# Reading the helical face of a bacterial amidotransferase with an antibody

The surface in question is mostly helical. Glycines and alanines leave shallow, tight places on it, methionines give it greasy patches, and a cluster of charged side chains, mostly basic, lines one side. It belongs to a glutamyl-tRNA amidotransferase from the Patescibacteria group, and the sequence shown may be one domain of it. The binder is an antibody Fv, with a heavy chain (VH) and a light chain (VL).

The structures here are computed, and so are the outcomes: each shift in binding reflects how a structure prediction model rates that variant's interface, not a laboratory measurement.

Target sequence: MISETIQKQIHQAMKAKASLRLETLKMLSTALTNAEIAKKRVKLTEEEEIKVVKSEAKKRKDAIELYKKGEALDKAKKEELELKILEEYLPEEMAESELEKIVTETIQETGTNSIADMGKVMGAVMAKVAGKADGGRVSEIVKKKLR

Starting binder: VH: EVQLQESGPSLVKPSQTLSLTCSVTGDSIEKNDWSWIRKFPGNKLEYMGYIFDDGHTYYHPSLKSRISITRDTSKNQHYLQLSSVTTEDTATYYCANQWRDYWGEGTLVTVSA VL: DIVLTQSPATLSVTPGDSVSLSCRASQSVENVLHWYQQKSHESPRLLIKYAKIRASGIPSRFSGSGSGTDFTLSINSVETEDFGMYFCQQTWEPPYTFGGGTKLEIK

Predicted structure:
């Protein structure tokens, strides 16, 4: 899906003279192509594309941390802007505070209070989050609340 | 990327203790629950038990007298011990996480005189 | 223990066919029912979690439906890589249990 639209978005950034966006999208396009080549030129699944975007985003997050530590604030700012562009391609994820609220409410609704009830709570929460929170992330919060 | 790898003997004699290690890379074992699952000849799967991130364990009632699941957080490993094995314990053994999609490659253990 | 009964035991199909695999629980597990694929000499691969949620990297031809006691895994237009064993699992209540499996094989 990203690979189907990214060339159009590169052209749009070029026409708009959005140089940072253009450079960022070109780097993302190269990363997607390299991942396809590593799979012997098999087209990436939507989820494999998201993994590539997440990997590129992590590189920027790590760089921001190092530049801020070394007081290279202009470089940190550039990385932050690139990160923001990459995040446009990631599915929205539920904020931790919202997820904790859902978990707390679900535990109250189900009357559960034991780690043995974890499956019951997980089922109810996963239905409510509708794919906006990873099951591993949900399970960590549920365990904390049941203990 | 999280990877799980089972290791241990491929052959165990009846009445001995089967000991397997699950080595985890890419995540910390103290933040996750870890399970042991086995597949018998004939494609029957059995959930053996798990160890929670706080060290508490749950064991299948049919195995409770023979099974132990432990961990060593400094090695990022968890362990299965199954005592007093018989030929009926011949299976492929997997480590996994029941709340995430983490499965080891599995290791075949044959119990034979 | 919650018993999961899978049917049919074997399903023989031609690539391109659409199929449905059944899993029935002896008591309600609400939505806490998961589907796995296992090919020869491989570990189980999660396909569907919580009855209906497709796992990461799973093709859209796989879908799950049902709740309570009756669950269905559907494969729309079976591909050659889909042949193998399919298991359902409940994690609603310990001890967690698996179904007996359905073998999907080429006709």

Residues are numbered sequentially along each chain. In the starting model, VH covers the charged side. Its Asp33, Asp53 and Asp54 face the target's Lys143 and Arg147, while Arg100 pairs with the target's Glu140. VH Trp99 lies against Met118, Gly119, Met122 and Ser139 of the target. VL covers the neighboring helix through Asn31, Val32, Tyr50 and Trp92, which meet target residues between Gly119 and Met126.

Each candidate below is compared with the parent, meaning the best design so far.

## VL p.Asn31Ser

Asn31 sits in CDR-L1. In the parent, its side chain hydrogen-bonds to the backbone of the target's Gly123 and rests against that glycine. The replacement, serine, is also polar but shorter.

After p.Asn31Ser, the binder is predicted to show a loss in affinity relative to the parent, which stays in place. The model no longer settles on a reliable placement, so no new contacts can be read. Serine may simply be too short to reach the glycine as asparagine does.

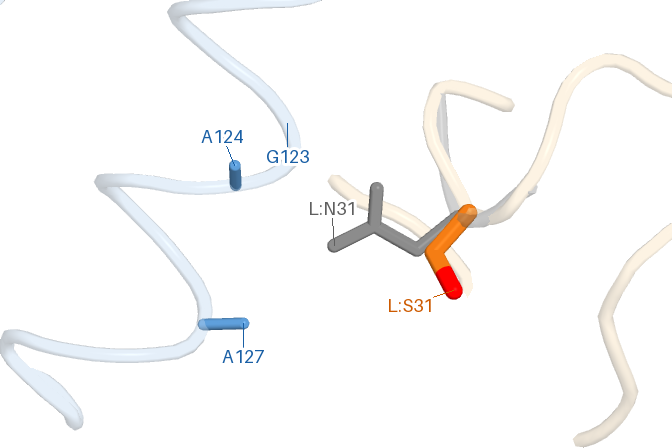
VL p.Asn31Ser near target residues Gly123, Ala124 and Ala127, with the old side chain in gray, the new one in orange and the target in blue, the variant laid onto the earlier design's pose. Dashes in these pictures mark polar contacts in a single prediction; the text counts only contacts that most of the models share.

## VL p.Tyr50Ser

Tyr50, in CDR-L2, lays its ring over the target's Met122, Gly123 and Met126. Serine replaces that broad aromatic surface with a small polar group.

Note: p.Tyr50Ser is expected to weaken the complex with the target, and by a wide margin. The parent is kept. The binding pose becomes uncertain, leaving no contacts to interpret. A likely reason is that serine cannot cover the two methionines.

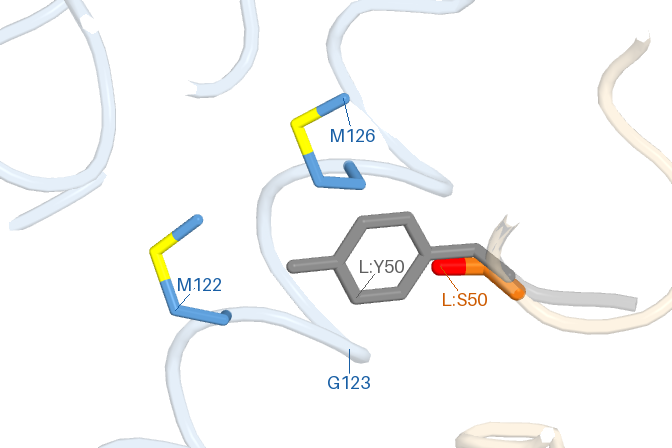
VL p.Tyr50Ser beside target residues Met122, Gly123 and Met126, with the variant laid onto the earlier design's pose.

## VL p.Tyr50Val

The same tyrosine is now replaced by valine, which is hydrophobic like the methionines beneath it but much smaller than tyrosine and without a ring.

Under p.Tyr50Val, the predicted affinity of this binder moves downward, though less steeply than with serine. The parent does not change. Again the model offers no trustworthy placement. Greasy character alone seems not to be enough here; the size or aromaticity of tyrosine probably matters too.

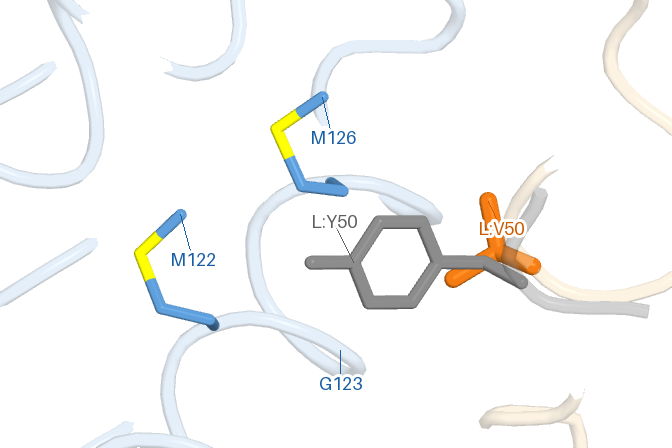
VL p.Tyr50Val beside target residues Met122, Gly123 and Met126.

## VH p.Asp33Tyr

Asp33, in CDR-H1, forms a salt bridge with the target's Lys143 and packs against it. Tyrosine is larger and aromatic, and it carries no negative charge.

In terms of binding, p.Asp33Tyr is predicted to be a large step backward from the parent, which is retained. The model cannot place this candidate with confidence. Losing the negative charge opposite a lysine is a plausible cause, and the added bulk may contribute.

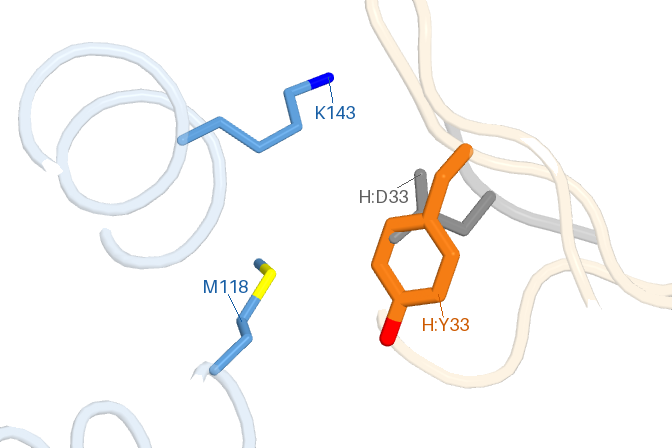
VH p.Asp33Tyr near target residues Met118 and Lys143.

## VL p.Pro94Trp

Pro94 lies in CDR-L3 at the margin of the interface, with only a glancing contact to the target's Ala116. Tryptophan puts a large aromatic side chain in its place.

Introducing p.Pro94Trp into the binder sharply decreases its predicted affinity for the target, so the parent carries on unchanged. No dependable pose emerges. Crowding by the bulky ring is possible, but the contacts do not establish it.

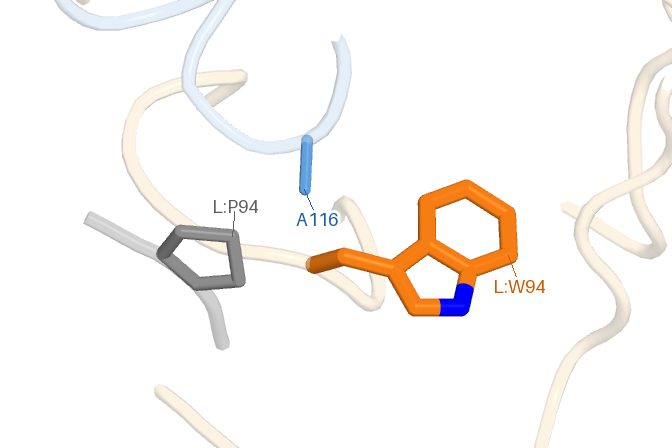
VL p.Pro94Trp near target residue Ala116.

## VL p.Ile53Met

Ile53, in CDR-L2, only grazes the target's Met126. Methionine keeps the hydrophobic character in a longer, unbranched, more flexible chain.

Carrying p.Ile53Met, the binder is probably stronger than the parent, according to the model, and the candidate becomes the new parent. Met53 now packs properly against the target's Met126. The longer chain likely puts more hydrophobic surface against that methionine.

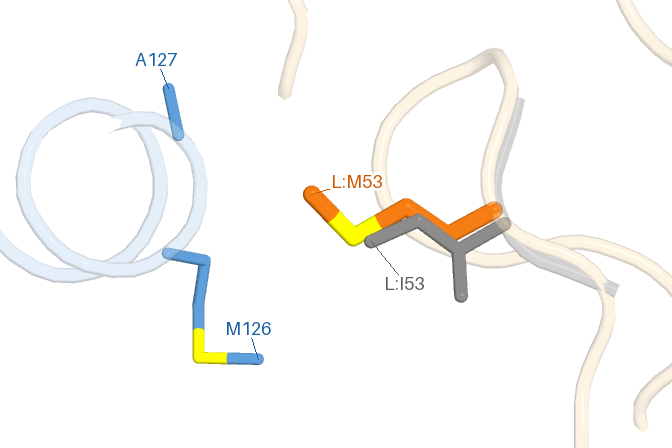
VL p.Ile53Met near target residues Met126 and Ala127, with the old binder laid onto the new pose.

## VL p.Pro94Ser

Back at the CDR-L3 margin, Pro94 still touches the target's Ala116 only lightly. Serine is small and polar, and it lacks proline's rigid ring.

After p.Pro94Ser, the binder is predicted to show a large loss in affinity relative to the parent, which therefore stays. The model again fails to commit to a placement. With both a bulky and a small residue disfavored, size alone does not explain this position, and the faint original contact offers no clear answer.

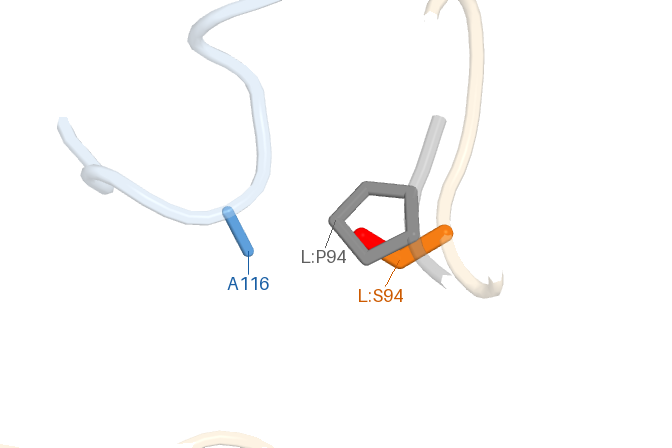
VL p.Pro94Ser near target residue Ala116.

## VL p.Pro94Glu

The third replacement at Pro94 is glutamate, which brings a negative charge on a flexible chain to the same light contact with the target's Ala116.

Note: p.Pro94Glu is expected to strengthen the complex with the target, and it is carried forward as the new parent. Glu94 itself still only brushes Ala116. Elsewhere, the side chain of VH Arg100 gains a hydrogen bond to the backbone of the target's Gly136, while VL Val32 loses its packing on the target's Gly119. Charge is what sets glutamate apart from the tryptophan and serine tried here, and it may suit a surface rich in lysine, although Glu94 forms no salt bridge.

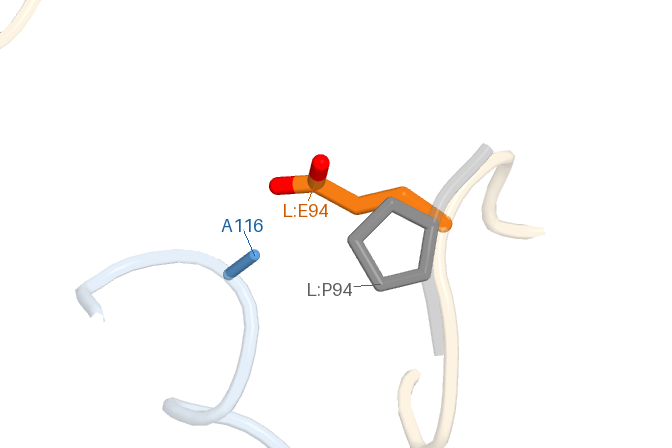
VL p.Pro94Glu near target residue Ala116.

## VH p.Asp101Phe

Asp101 sits in CDR-H3, close in sequence to Trp99 and Arg100, but has no steady contact with the target. Phenylalanine exchanges its charge for a large hydrophobic ring.

Under p.Asp101Phe, the predicted affinity of this binder moves upward by a large step, and the candidate becomes the parent. Phe101 does not steadily touch the target either. The gains appear around it: VH Trp99 and VL Val32 pack on the target's Gly119, and VL Glu94 packs on Ala116. Any benefit is therefore probably indirect, perhaps through the ring helping to settle the binder's own loops.

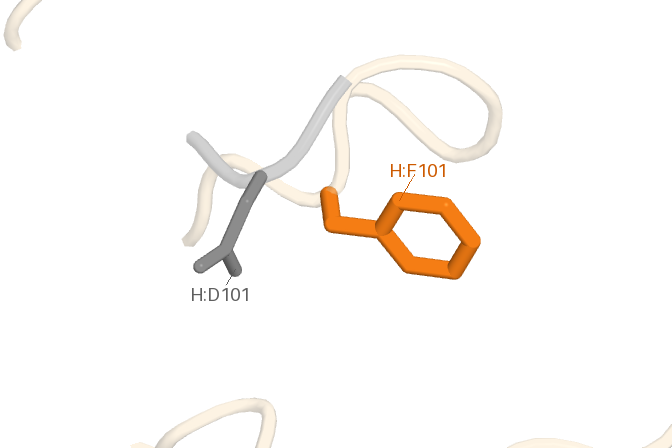
VH p.Asp101Phe in CDR-H3, where no target residue is close enough to be drawn.

## VH p.Asp53Gln

In this parent, Asp53 of CDR-H2 forms a salt bridge with the target's Arg147 but also sits near Glu140, a like charge. Glutamine is longer and neutral.

In terms of binding, p.Asp53Gln is predicted to be neither a gain nor a loss relative to the parent, which is kept. Gln53 has no steady contact, and VH Asp54 loses its packing on Arg147. In VL, the backbone of Gly57 gains a hydrogen bond to the target's Glu47. Losing the attraction to Arg147 may be offset by relief from Glu140.

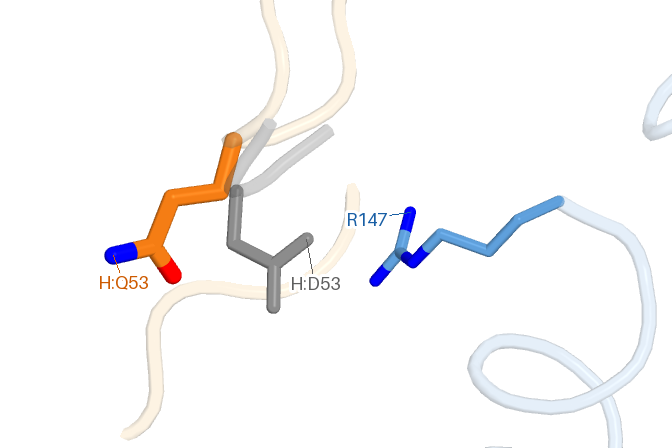
VH p.Asp53Gln near target residue Arg147.

## VH p.Lys31Asn

Lys31, in CDR-H1, makes only slight contact with the target's Glu140 and Lys143. Asparagine is shorter and uncharged.

Introducing p.Lys31Asn into the binder leaves its predicted affinity for the target about unchanged, and the parent remains. Asn31 has no steady contact of its own, while neighboring VH Asp33 gains packing on Lys143. Since Lys31 contributes little contact to begin with, little seems to be lost.

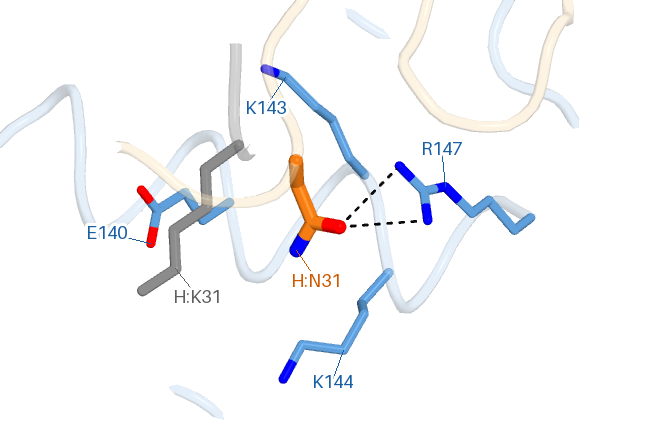
VH p.Lys31Asn near target residues Glu140, Lys143, Lys144 and Arg147.

## VH p.Lys31Glu

Here the same lightly engaged lysine becomes glutamate, reversing its charge beside a target patch that holds both acidic and basic residues.

Carrying p.Lys31Glu, the binder is probably about as strong as the parent, by the model's estimate, and the parent is not replaced. Glu31 packs on the target's Glu140 and Lys144, VH Asp33 packs on Lys143, and VH Arg100 packs on Glu140. A negative charge near both a glutamate and a lysine could bring opposing effects that roughly cancel.

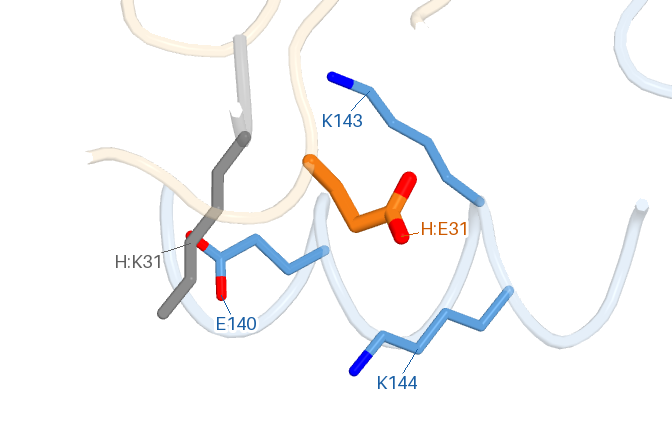
VH p.Lys31Glu near target residues Glu140, Lys143 and Lys144.

## VH p.Phe52Tyr

Phe52, in CDR-H2, packs on the target's Ile115 and Lys143. Tyrosine keeps the ring and adds a hydroxyl group.

After p.Phe52Tyr, the binder is predicted to show near parity in affinity with the parent, which holds its place. Tyr52 packs on the same two target residues. The shared aromatic ring probably does most of the work, with the hydroxyl adding no visible contact.

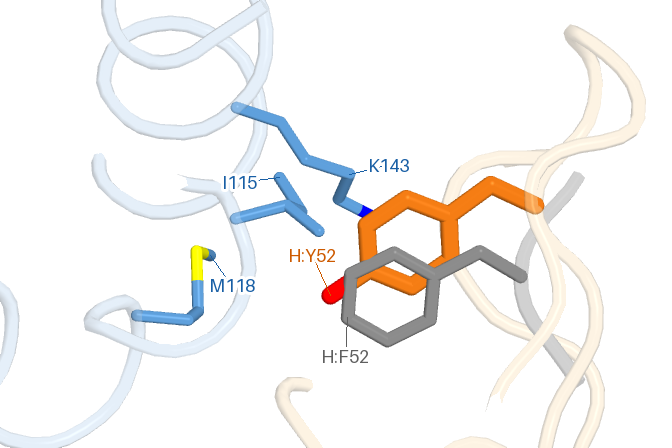
VH p.Phe52Tyr near target residues Ile115, Met118 and Lys143.

## VL p.Trp92Tyr

Trp92, in CDR-L3, packs on the target's Lys120. Tyrosine is a smaller aromatic residue.

Note: p.Trp92Tyr is expected to leave the complex with the target essentially unchanged, so the parent stays. Tyr92 still packs on Lys120. Either aromatic side chain seems able to cover the lysine.

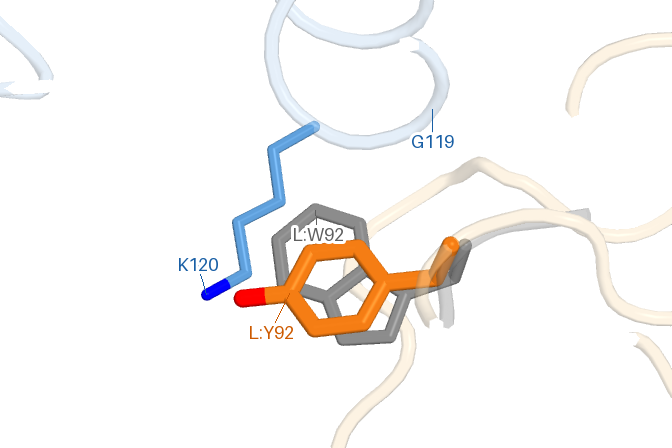
VL p.Trp92Tyr near target residues Gly119 and Lys120.

## VL p.Val32Tyr

Val32, in CDR-L1, packs on the target's Gly119. Tyrosine offers a far larger side chain with a polar end.

Under p.Val32Tyr, the predicted affinity of this binder moves sharply downward, and the parent is retained. The model finds no confident arrangement for the complex. A bulky ring may be too large for the space valine occupies beside the glycine.

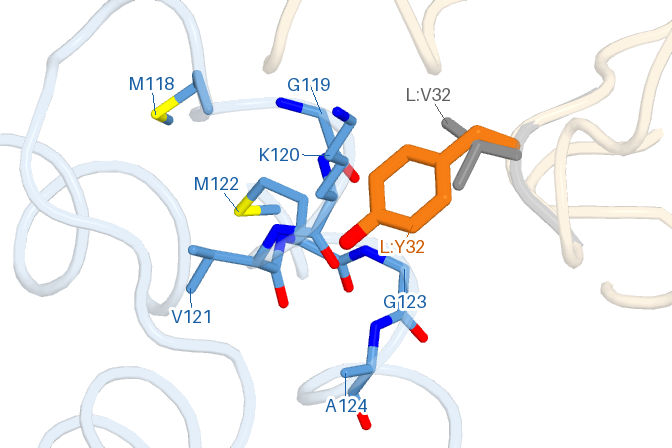
VL p.Val32Tyr near target residues Met118 to Ala124, with the variant laid onto the earlier design's pose.

## The design that remains

The best design overall is the parent reached with VH p.Asp101Phe, which also carries VL p.Ile53Met/p.Pro94Glu. Its predicted binding is far better than that of the starting binder, and its modelled interface is confident.

Final binder: VH: EVQLQESGPSLVKPSQTLSLTCSVTGDSIEKNDWSWIRKFPGNKLEYMGYIFDDGHTYYHPSLKSRISITRDTSKNQHYLQLSSVTTEDTATYYCANQWRFYWGEGTLVTVSA VL: DIVLTQSPATLSVTPGDSVSLSCRASQSVENVLHWYQQKSHESPRLLIKYAKMRASGIPSRFSGSGSGTDFTLSINSVETEDFGMYFCQQTWEEPYTFGGGTKLEIK

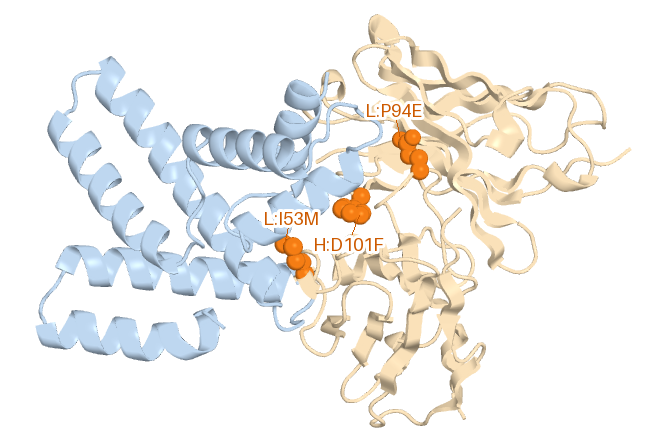
The whole final complex, with the target in pale blue, the binder in pale orange and the side chains that differ from the start shown as orange spheres.

## What this target wants from a binder

On the helix around Gly119 to Met126, the predictions favor close-fitting, mostly hydrophobic contacts from VL. Position 50 needs tyrosine rather than a small residue, position 53 gains from methionine's reach, and position 32 prefers compact valine to tyrosine. At position 31, asparagine is favored over the shorter serine for its hydrogen bond to the backbone of the target's Gly123.

On the charged side, VH Asp33 is best kept opposite Lys143; tyrosine there is strongly disfavored. VH Asp54 and Arg100 also form modelled salt bridges, with the target's Arg147 and Glu140, but neither was varied. VH position 53 accepts glutamine, and position 31 accepts neutral or negative residues, so not every charge near this patch matters equally.

Aromatic residues suit VH position 52 and VL position 92, where the exchanges tried make little difference. At VL position 94, glutamate is favored while tryptophan and serine are not, for reasons the contacts leave open. The phenylalanine at VH position 101 is a reminder that a residue with no steady target contact can still matter, probably through its neighbors. Above all, the predictions advise against trimming VL Tyr50, crowding Gly119 from VL position 32, or giving up the negative charge at VH position 33.